# Substitutions in an antibody against a Tlp homolog

The target is a Tlp homolog from Oceanirhabdus, and the sequence used here may represent one domain of the protein.

Target sequence: MKSTKDHRTNNVDTIEYKVEKTLENFHETEEMIKKTNDEEMKSALEAKNDRRIETLNNVKKEIIEEAMAQQNEYK

The binding site lay on helices. One stretch, from Thr9 to His27, presented the acidic Asp13, Glu16, Glu20 and Glu24 alongside the hydrophobic Val19, Leu23 and Phe26. Another contributed Ile53, Leu56, Lys60 and their neighbors. Every structure and outcome described here is a computational prediction, and none comes from an experiment.

The binder was an antibody Fv, with this starting sequence: VH: EVQLQQSGAELVKPGASVKLSCKASGYTFLRYYMHWVKQRPGRGLEWIGRILPLIGTTKYNEKFKSKATLTVDKPSSTAYMQLSSLTSEDSAVYYCARNGGSAKEAFAYWGQGTTLTVSS VL: QAVVTQESALTTSPGETVTLTCRSSTGAVTEANYANWVQEKPDHLFTGLIGGTSIRLPGVPARFSGSLIGNKAALTITGAQTEDEAIYFCALQYRSVWVFGGGTKLTVL

Heavy-chain residues carry the prefix H:, light-chain residues carry L:, and target residues have no prefix. Numbering is sequential along each chain.

In the starting model, CDR-H1 lay against Glu20, Leu23, Phe26, His27 and Ile53. CDR-H2 met Val19, Leu23, Leu56 and Lys60, while CDR-H3 touched Glu20 and Glu24. L:Arg95 formed a salt bridge with Asp13, and the framework residue H:Lys74 sat near the like-charged Lys60. Each step was compared with the reference, meaning the best design up to that point, initially the starting antibody.

## Step 1: H:Leu52 to Pro

Changing H:Leu52 to Pro in CDR-H2 was disfavored by the calculation. The leucine had packed against Leu23, a pairing that shields two hydrophobic side chains from water. With proline, the antibody could not be placed reliably on the target. Proline has a shorter reach and constrains the backbone, and either property may have disturbed the fit.

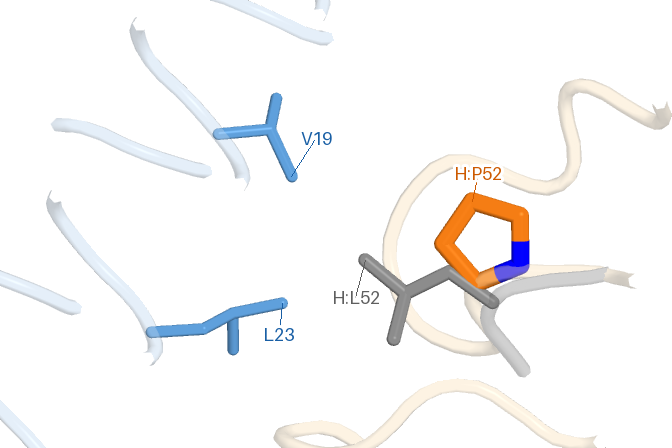
H:Leu52 to Pro is shown beside Val19 and Leu23, with the old side chain in gray, the new one in orange and target residues in blue. Dashes in these pictures mark polar contacts in a single prediction; the text follows the consensus of the predictions, so the two can differ.

## Step 2: H:Tyr32 to Ala

The substitution of H:Tyr32 to Ala in CDR-H1 ranked lower than the reference. The tyrosine had rested against His27, and the variant had no dependable binding mode. Alanine's methyl group probably could not replace the broad surface that an aromatic ring offers a histidine.

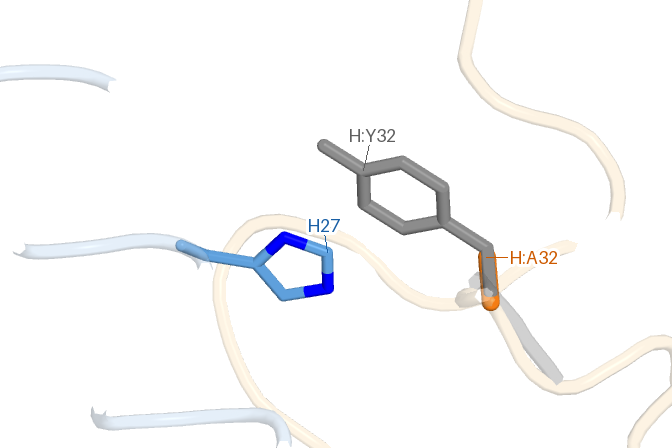
H:Tyr32 to Ala is shown near His27, with the variant laid onto the earlier design's pose.

## Step 3: H:Leu52 to Val

H:Leu52 to Val was expected to reduce affinity. The modelled complex became uncertain, leaving no trustworthy counterpart to the Leu23 contact. Valine is hydrophobic too, but it is shorter and branches nearer the backbone, so it may have fallen short of its partner.

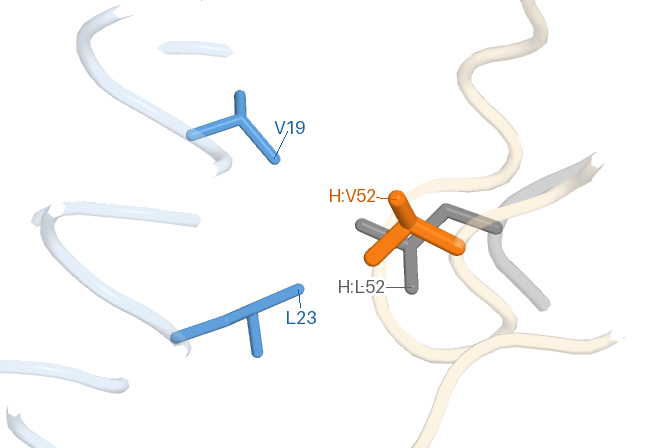
H:Leu52 to Val is drawn with Val19 and Leu23.

## Step 4: H:Arg31 to Trp, H:Tyr32 to His, H:Ser102 to Tyr and H:Ala103 to Val

Together, H:Arg31 to Trp, H:Tyr32 to His, H:Ser102 to Tyr and H:Ala103 to Val ranked worse. In CDR-H1, the arginine had packed on Phe26 and Ile53 and made a backbone hydrogen bond to His27, which the tyrosine also touched. In CDR-H3, the serine and alanine had met Glu24 and Glu20, respectively.

No convincing arrangement emerged for the variant. Added bulk in both loops may have been hard to accommodate, but no single substitution could be blamed.

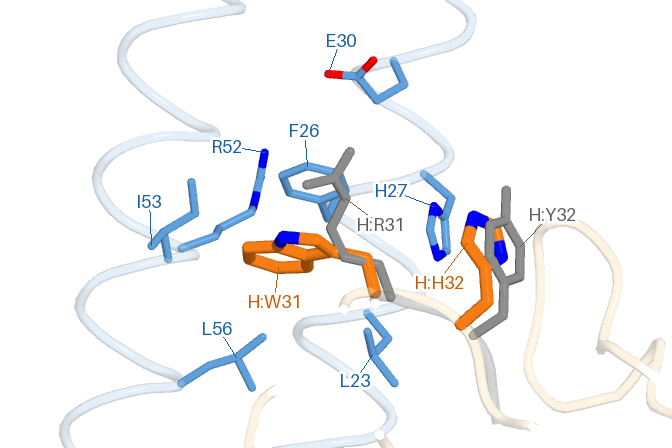
H:Arg31 to Trp and H:Tyr32 to His appear with nearby target residues, including Phe26, His27 and Ile53.

## Step 5: H:Leu52 to Ile

The calculation disfavored H:Leu52 to Ile. Where leucine had lain against Leu23, its isomer gave no well-defined complex. The two have the same size and similar hydrophobicity, which pointed to shape: isoleucine, like valine, branches at the beta carbon, whereas leucine branches one carbon farther out.

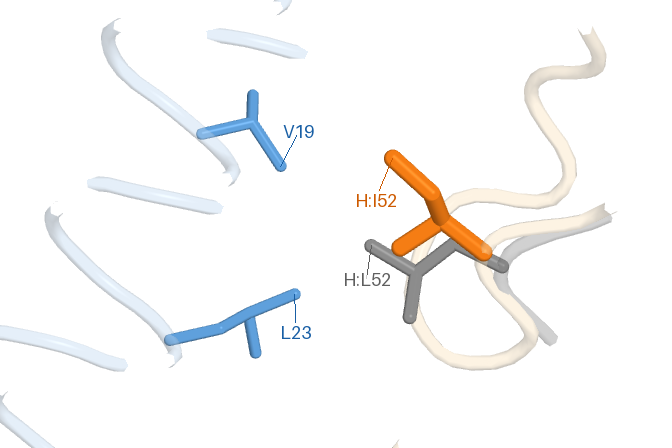
H:Leu52 to Ile is shown next to Val19 and Leu23.

## Step 6: H:Ile55 to Lys

With H:Ile55 to Lys in CDR-H2, the design ranked lower. Isoleucine had packed against Val19 and Lys60, whose long side chain offers a hydrocarbon surface as well as a charge. The variant's position on the target was unresolved. Putting a charged group at this hydrophobic contact was a plausible cause, perhaps compounded by repulsion from Lys60.

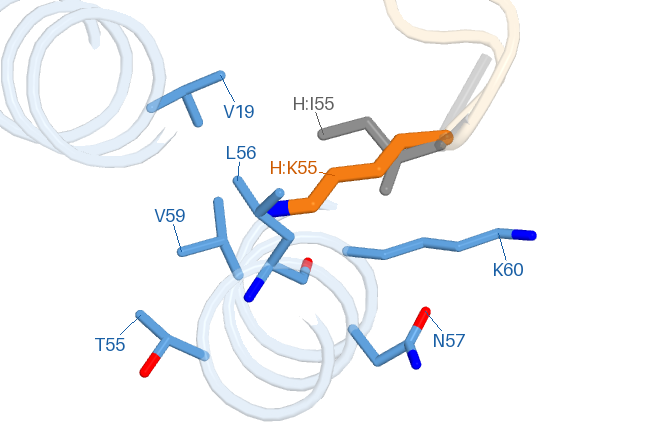
H:Ile55 to Lys is laid onto the earlier design's pose, among target residues including Val19, Leu56 and Lys60.

## Step 7: H:Tyr32 to Arg

H:Tyr32 to Arg ranked worse than the reference. The tyrosine's packing on His27 gave way to a model too uncertain to interpret. Since both a small residue and a long, charged one had fared poorly here, the tyrosine ring itself seemed to suit the histidine.

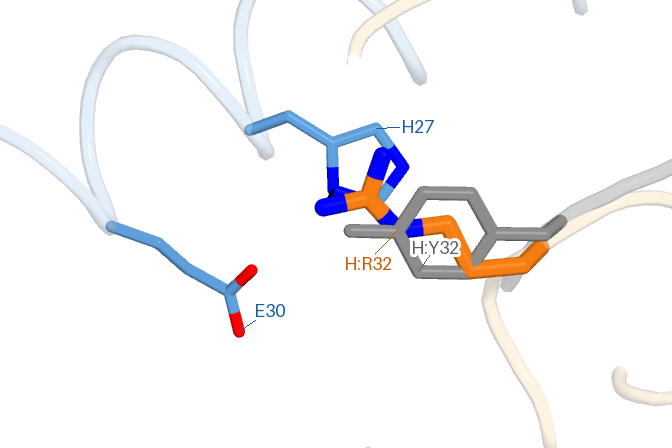
H:Tyr32 to Arg is drawn with His27 and Glu30.

## Step 8: H:Tyr32 to Trp, H:Tyr33 to Lys, L:Tyr34 to Gln and L:Gln93 to Glu

The combination of H:Tyr32 to Trp, H:Tyr33 to Lys, L:Tyr34 to Gln and L:Gln93 to Glu was expected to reduce affinity. H:Tyr32 had packed on His27, and H:Tyr33 on Glu20 and Leu23. Neither light-chain residue, in CDR-L1 and CDR-L3 respectively, had touched the target consistently.

The variant did not settle into a credible complex. Losing the ring at H:Tyr33 or adding negative charge near an acidic helix could each have contributed, but their effects were not separated from the other changes.

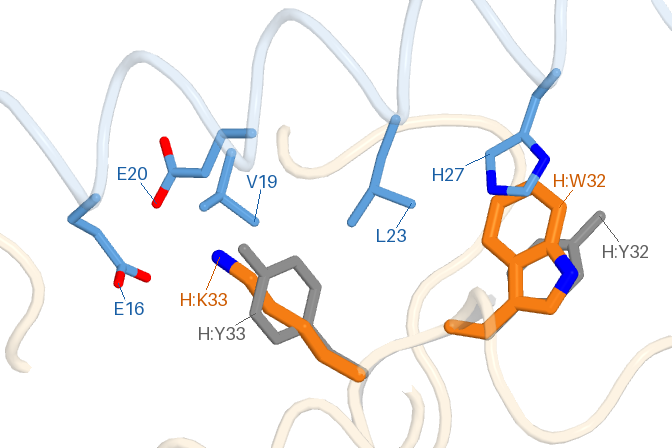
H:Tyr33 to Lys and H:Tyr32 to Trp are laid onto the earlier design's pose near Glu20, Leu23 and His27.

## Step 9: L:Gln93 to Arg

On its own, L:Gln93 to Arg ranked far higher and became the new reference. The glutamine had made no lasting contact with the target, whereas the arginine formed a salt bridge with Glu20. Its length and positive charge apparently let an unused CDR-L3 position engage the acidic face of the helix, without giving up a contact of its own.

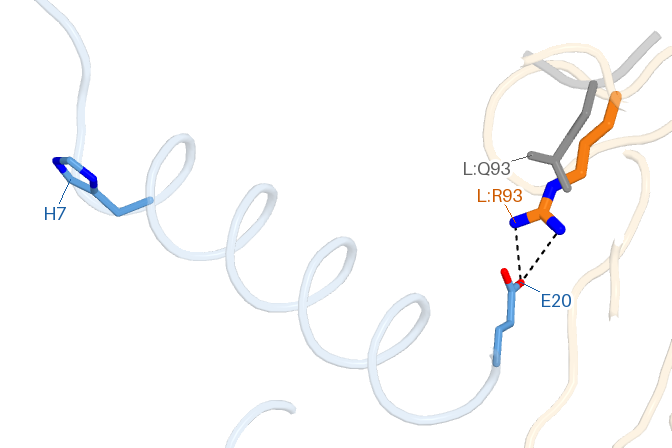
L:Gln93 to Arg is shown with His7 and Glu20.

## Step 10: H:Ala103 to Tyr

H:Ala103 to Tyr in CDR-H3 was expected to enhance affinity, and it was carried forward. Alanine had touched only Glu20, but the tyrosine spread across Tyr17, Glu20, Lys21 and Glu24. A flat ring with a polar tip can cover the hydrocarbon portions of charged side chains while remaining compatible with water.

Elsewhere, H:Arg50 gained a salt bridge with Glu20 and H:Ser102 a hydrogen bond to Glu24. The benefit may therefore have come partly from better seating of the neighboring residues.

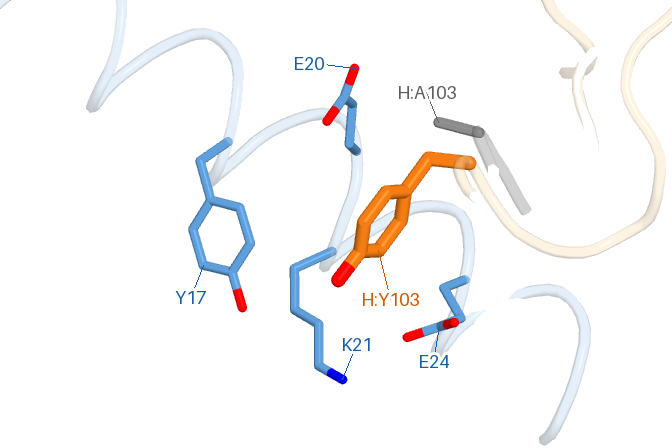
H:Ala103 to Tyr is drawn with Tyr17, Glu20, Lys21 and Glu24.

## Step 11: H:Arg31 to His, H:Arg50 to Lys, H:Lys59 to Arg and H:Ala106 to Pro

The calculation favored the set of H:Arg31 to His, H:Arg50 to Lys, H:Lys59 to Arg and H:Ala106 to Pro, and all four entered the reference. The histidine preserved the packing on Phe26 and the backbone hydrogen bond to His27. In CDR-H2, H:Lys50 bridged to Glu16 as well as Glu20, and H:Arg59 added Asp13 to the Glu16 contact of its predecessor. H:Pro106 in CDR-H3, like the alanine before it, had no stable contact with the target.

L:Arg93 also reached Glu16, and H:Tyr33 picked up Val19. The wider network of salt bridges offered a reasonable explanation, although the credit belonged to the set as a whole.

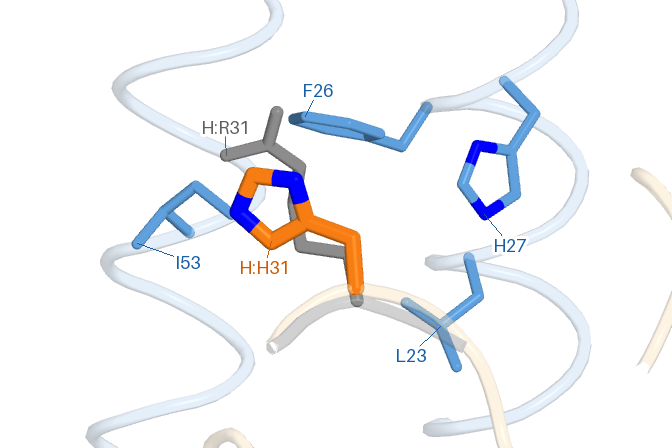
H:Arg31 to His is shown with Leu23, Phe26, His27 and Ile53.

## Step 12: H:Tyr103 to Ala

Reverting H:Tyr103 to Ala left the ranking about the same, so the reference kept its tyrosine. Alanine retained the contact with Glu20 but not those with Lys21 and Glu24. H:Ser102 lost its hydrogen bond to Glu24, while H:Ile55 gained packing on Leu56.

The contacts did not readily explain why a residue that had helped earlier was now dispensable. The substitutions of step 11 may have made the interface less dependent on it.

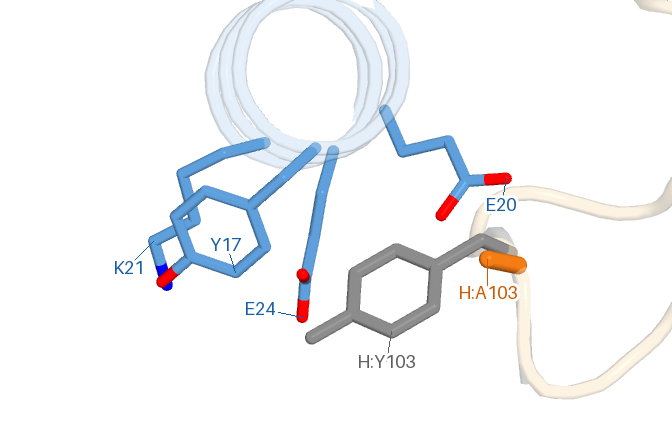
H:Tyr103 to Ala appears beside Tyr17, Glu20, Lys21 and Glu24.

## Step 13: H:Leu54 to Ile

H:Leu54 to Ile in CDR-H2 was neither favored nor disfavored, and it was not adopted. Isoleucine kept the packing on Leu56 and added Ile53, while H:Ile55 also reached Leu56. The extra contacts brought no clear predicted gain. This position seemed to accept either hydrophobic shape, unlike the nearby H:Leu52.

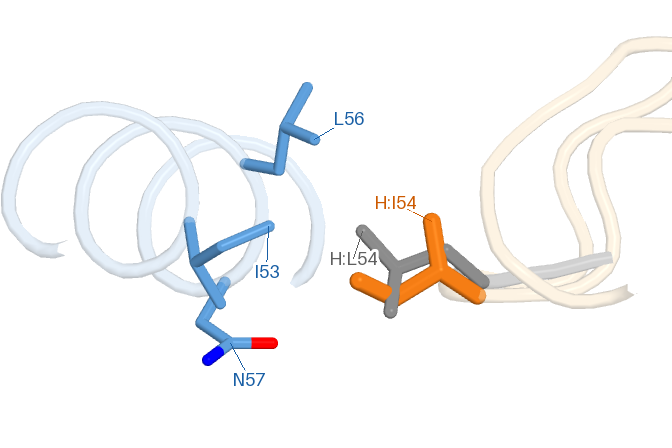
H:Leu54 to Ile is drawn with Ile53, Leu56 and Asn57.

## Step 14: H:Leu52 to Thr

The design with H:Leu52 to Thr ranked worse. Leucine had packed on Leu23, but threonine only grazed Val19 and Leu23. Short, polar and beta-branched, it probably filled the space poorly, consistent with the earlier evidence for a preference for leucine's shape.

Other contacts shifted too. H:Tyr33 lost Val19, H:Tyr103 lost Glu24, and L:Arg93 lost its bridge to Glu16. H:Ile55 gained Val19, and H:Lys104 formed a salt bridge with Glu24 but also approached the like-charged Lys21.

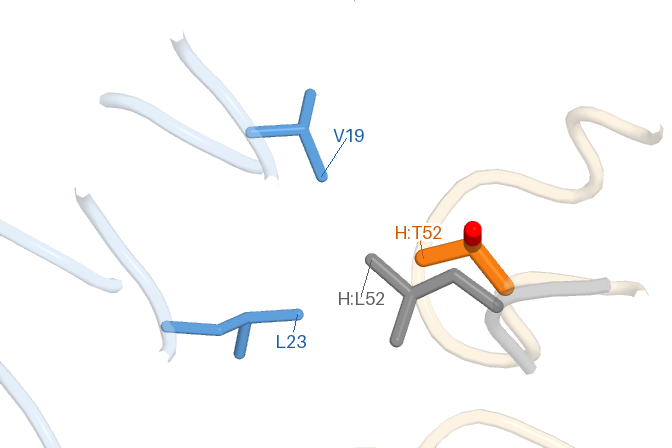
H:Leu52 to Thr is shown beside Val19 and Leu23.

## Step 15: H:His31 to Phe, H:Lys50 to Arg, H:Ile55 to Ser and H:Tyr103 to Ala

Combining H:His31 to Phe, H:Lys50 to Arg, H:Ile55 to Ser and H:Tyr103 to Ala was strongly disfavored by the calculation. The original residues had engaged much of the site: H:His31 at Phe26 and His27, H:Lys50 at Glu16 and Glu20, H:Ile55 at Lys60, and H:Tyr103 at Glu20, Lys21 and Glu24.

No reliable placement remained. The alanine alone had been neutral in step 12, which suggested that the cause lay in the other substitutions or in their combination with it.

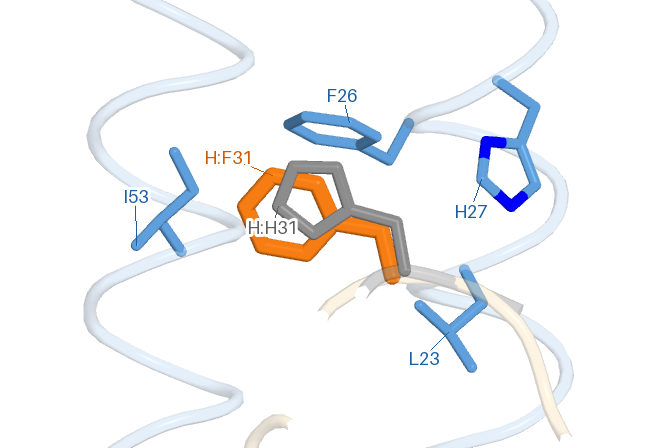
H:His31 to Phe is drawn with Leu23, Phe26, His27 and Ile53.

## Step 16: H:His31 to Ser, H:Tyr32 to Gln, L:Arg95 to Gly and L:Ser96 to Leu

A variant carrying H:His31 to Ser, H:Tyr32 to Gln, L:Arg95 to Gly and L:Ser96 to Leu ranked lower. H:Ser31 kept the backbone hydrogen bond to His27 but no longer packed on Phe26, and H:Gln32 still touched His27. In CDR-L3, glycine gave up the salt bridge with Asp13 and merely brushed Tyr17. Leucine exchanged the serine's hydrogen bond to Glu16 for packing on Asp13, Glu16 and Tyr17.

H:Thr57 gained a contact with Ile63, but the contacts of H:Tyr33 with Val19 and H:Tyr103 with Lys21 disappeared, as did the hydrogen bond from H:Ser102 to Glu24. Trading polar partners for hydrocarbon beside acidic residues may have been costly, though this step could not isolate that effect.

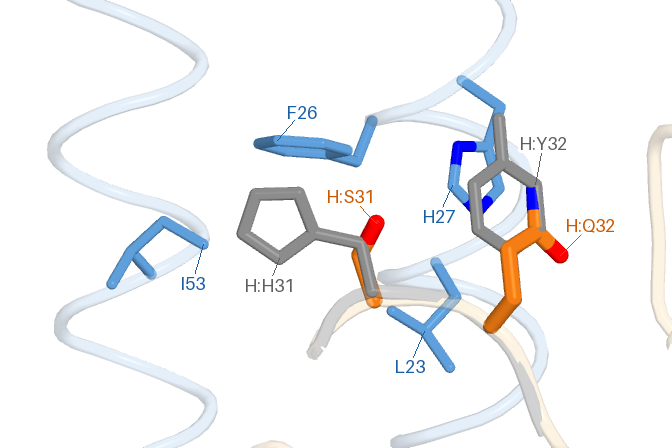
H:His31 to Ser and H:Tyr32 to Gln appear with Leu23, Phe26, His27 and Ile53.

## Step 17: H:Ile55 to Asp

H:Ile55 to Asp was expected to reduce affinity. Aspartate still packed on Lys60 and added a backbone hydrogen bond to it, but no salt bridge appeared, and H:Tyr33 lost its contact with Val19. Since lysine had also been disfavored here, the position seemed to prefer a hydrophobic side chain to a charge of either sign.

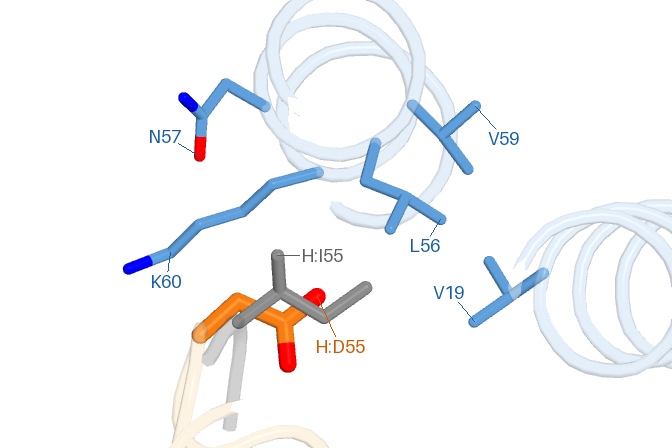
H:Ile55 to Asp is shown among target residues including Val19, Leu56 and Lys60.

## The best design

The best design was the reference established in step 11. It ranked far better than the starting antibody, and its interface was predicted with confidence. It carried L:Gln93 to Arg, H:Ala103 to Tyr, H:Arg31 to His, H:Arg50 to Lys, H:Lys59 to Arg and H:Ala106 to Pro.

Final sequence: VH: EVQLQQSGAELVKPGASVKLSCKASGYTFLHYYMHWVKQRPGRGLEWIGKILPLIGTTRYNEKFKSKATLTVDKPSSTAYMQLSSLTSEDSAVYYCARNGGSYKEPFAYWGQGTTLTVSS VL: QAVVTQESALTTSPGETVTLTCRSSTGAVTEANYANWVQEKPDHLFTGLIGGTSIRLPGVPARFSGSLIGNKAALTITGAQTEDEAIYFCALRYRSVWVFGGGTKLTVL

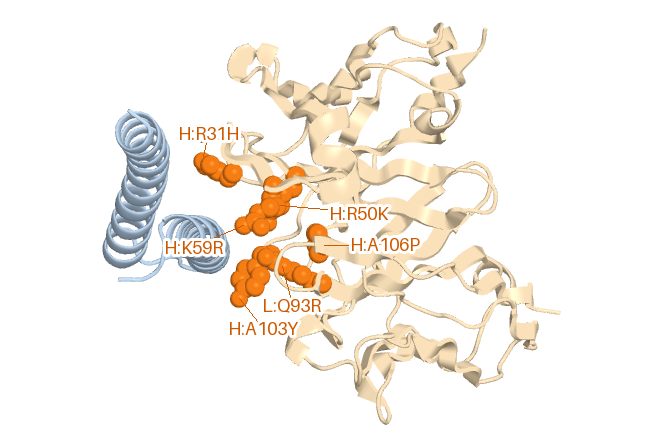
The whole final complex is shown with the target in pale blue, the binder in pale orange and the side chains that differ from the start as orange spheres.

## What this target wants from a binder

The predictions favored long, positively charged side chains facing Asp13, Glu16 and Glu20. L:Arg93 was the clearest single gain, and it shared this acidic strip with H:Lys50, H:Arg59 and L:Arg95, supported by a hydrogen bond from L:Ser96.

Beside that strip, they favored well-fitted hydrophobic packing: leucine specifically at H:52 against Leu23, isoleucine at H:55 against Lys60, and either leucine or isoleucine at H:54 against Leu56. Rings completed the modelled interface, with H:His31 on Phe26, H:Tyr32 on His27, and H:Tyr33 across Val19, Glu20 and Leu23. Tyrosine at H:103 helped when introduced, but alanine served about equally well in the later background.

The calculations argued against proline or beta-branched residues at H:52, either charge at H:55, and alanine or arginine at H:32. Additional contacts alone did not ensure a higher rank. The largest predicted gain came from giving an unused position a charge complementary to the target while leaving the packing residues in place.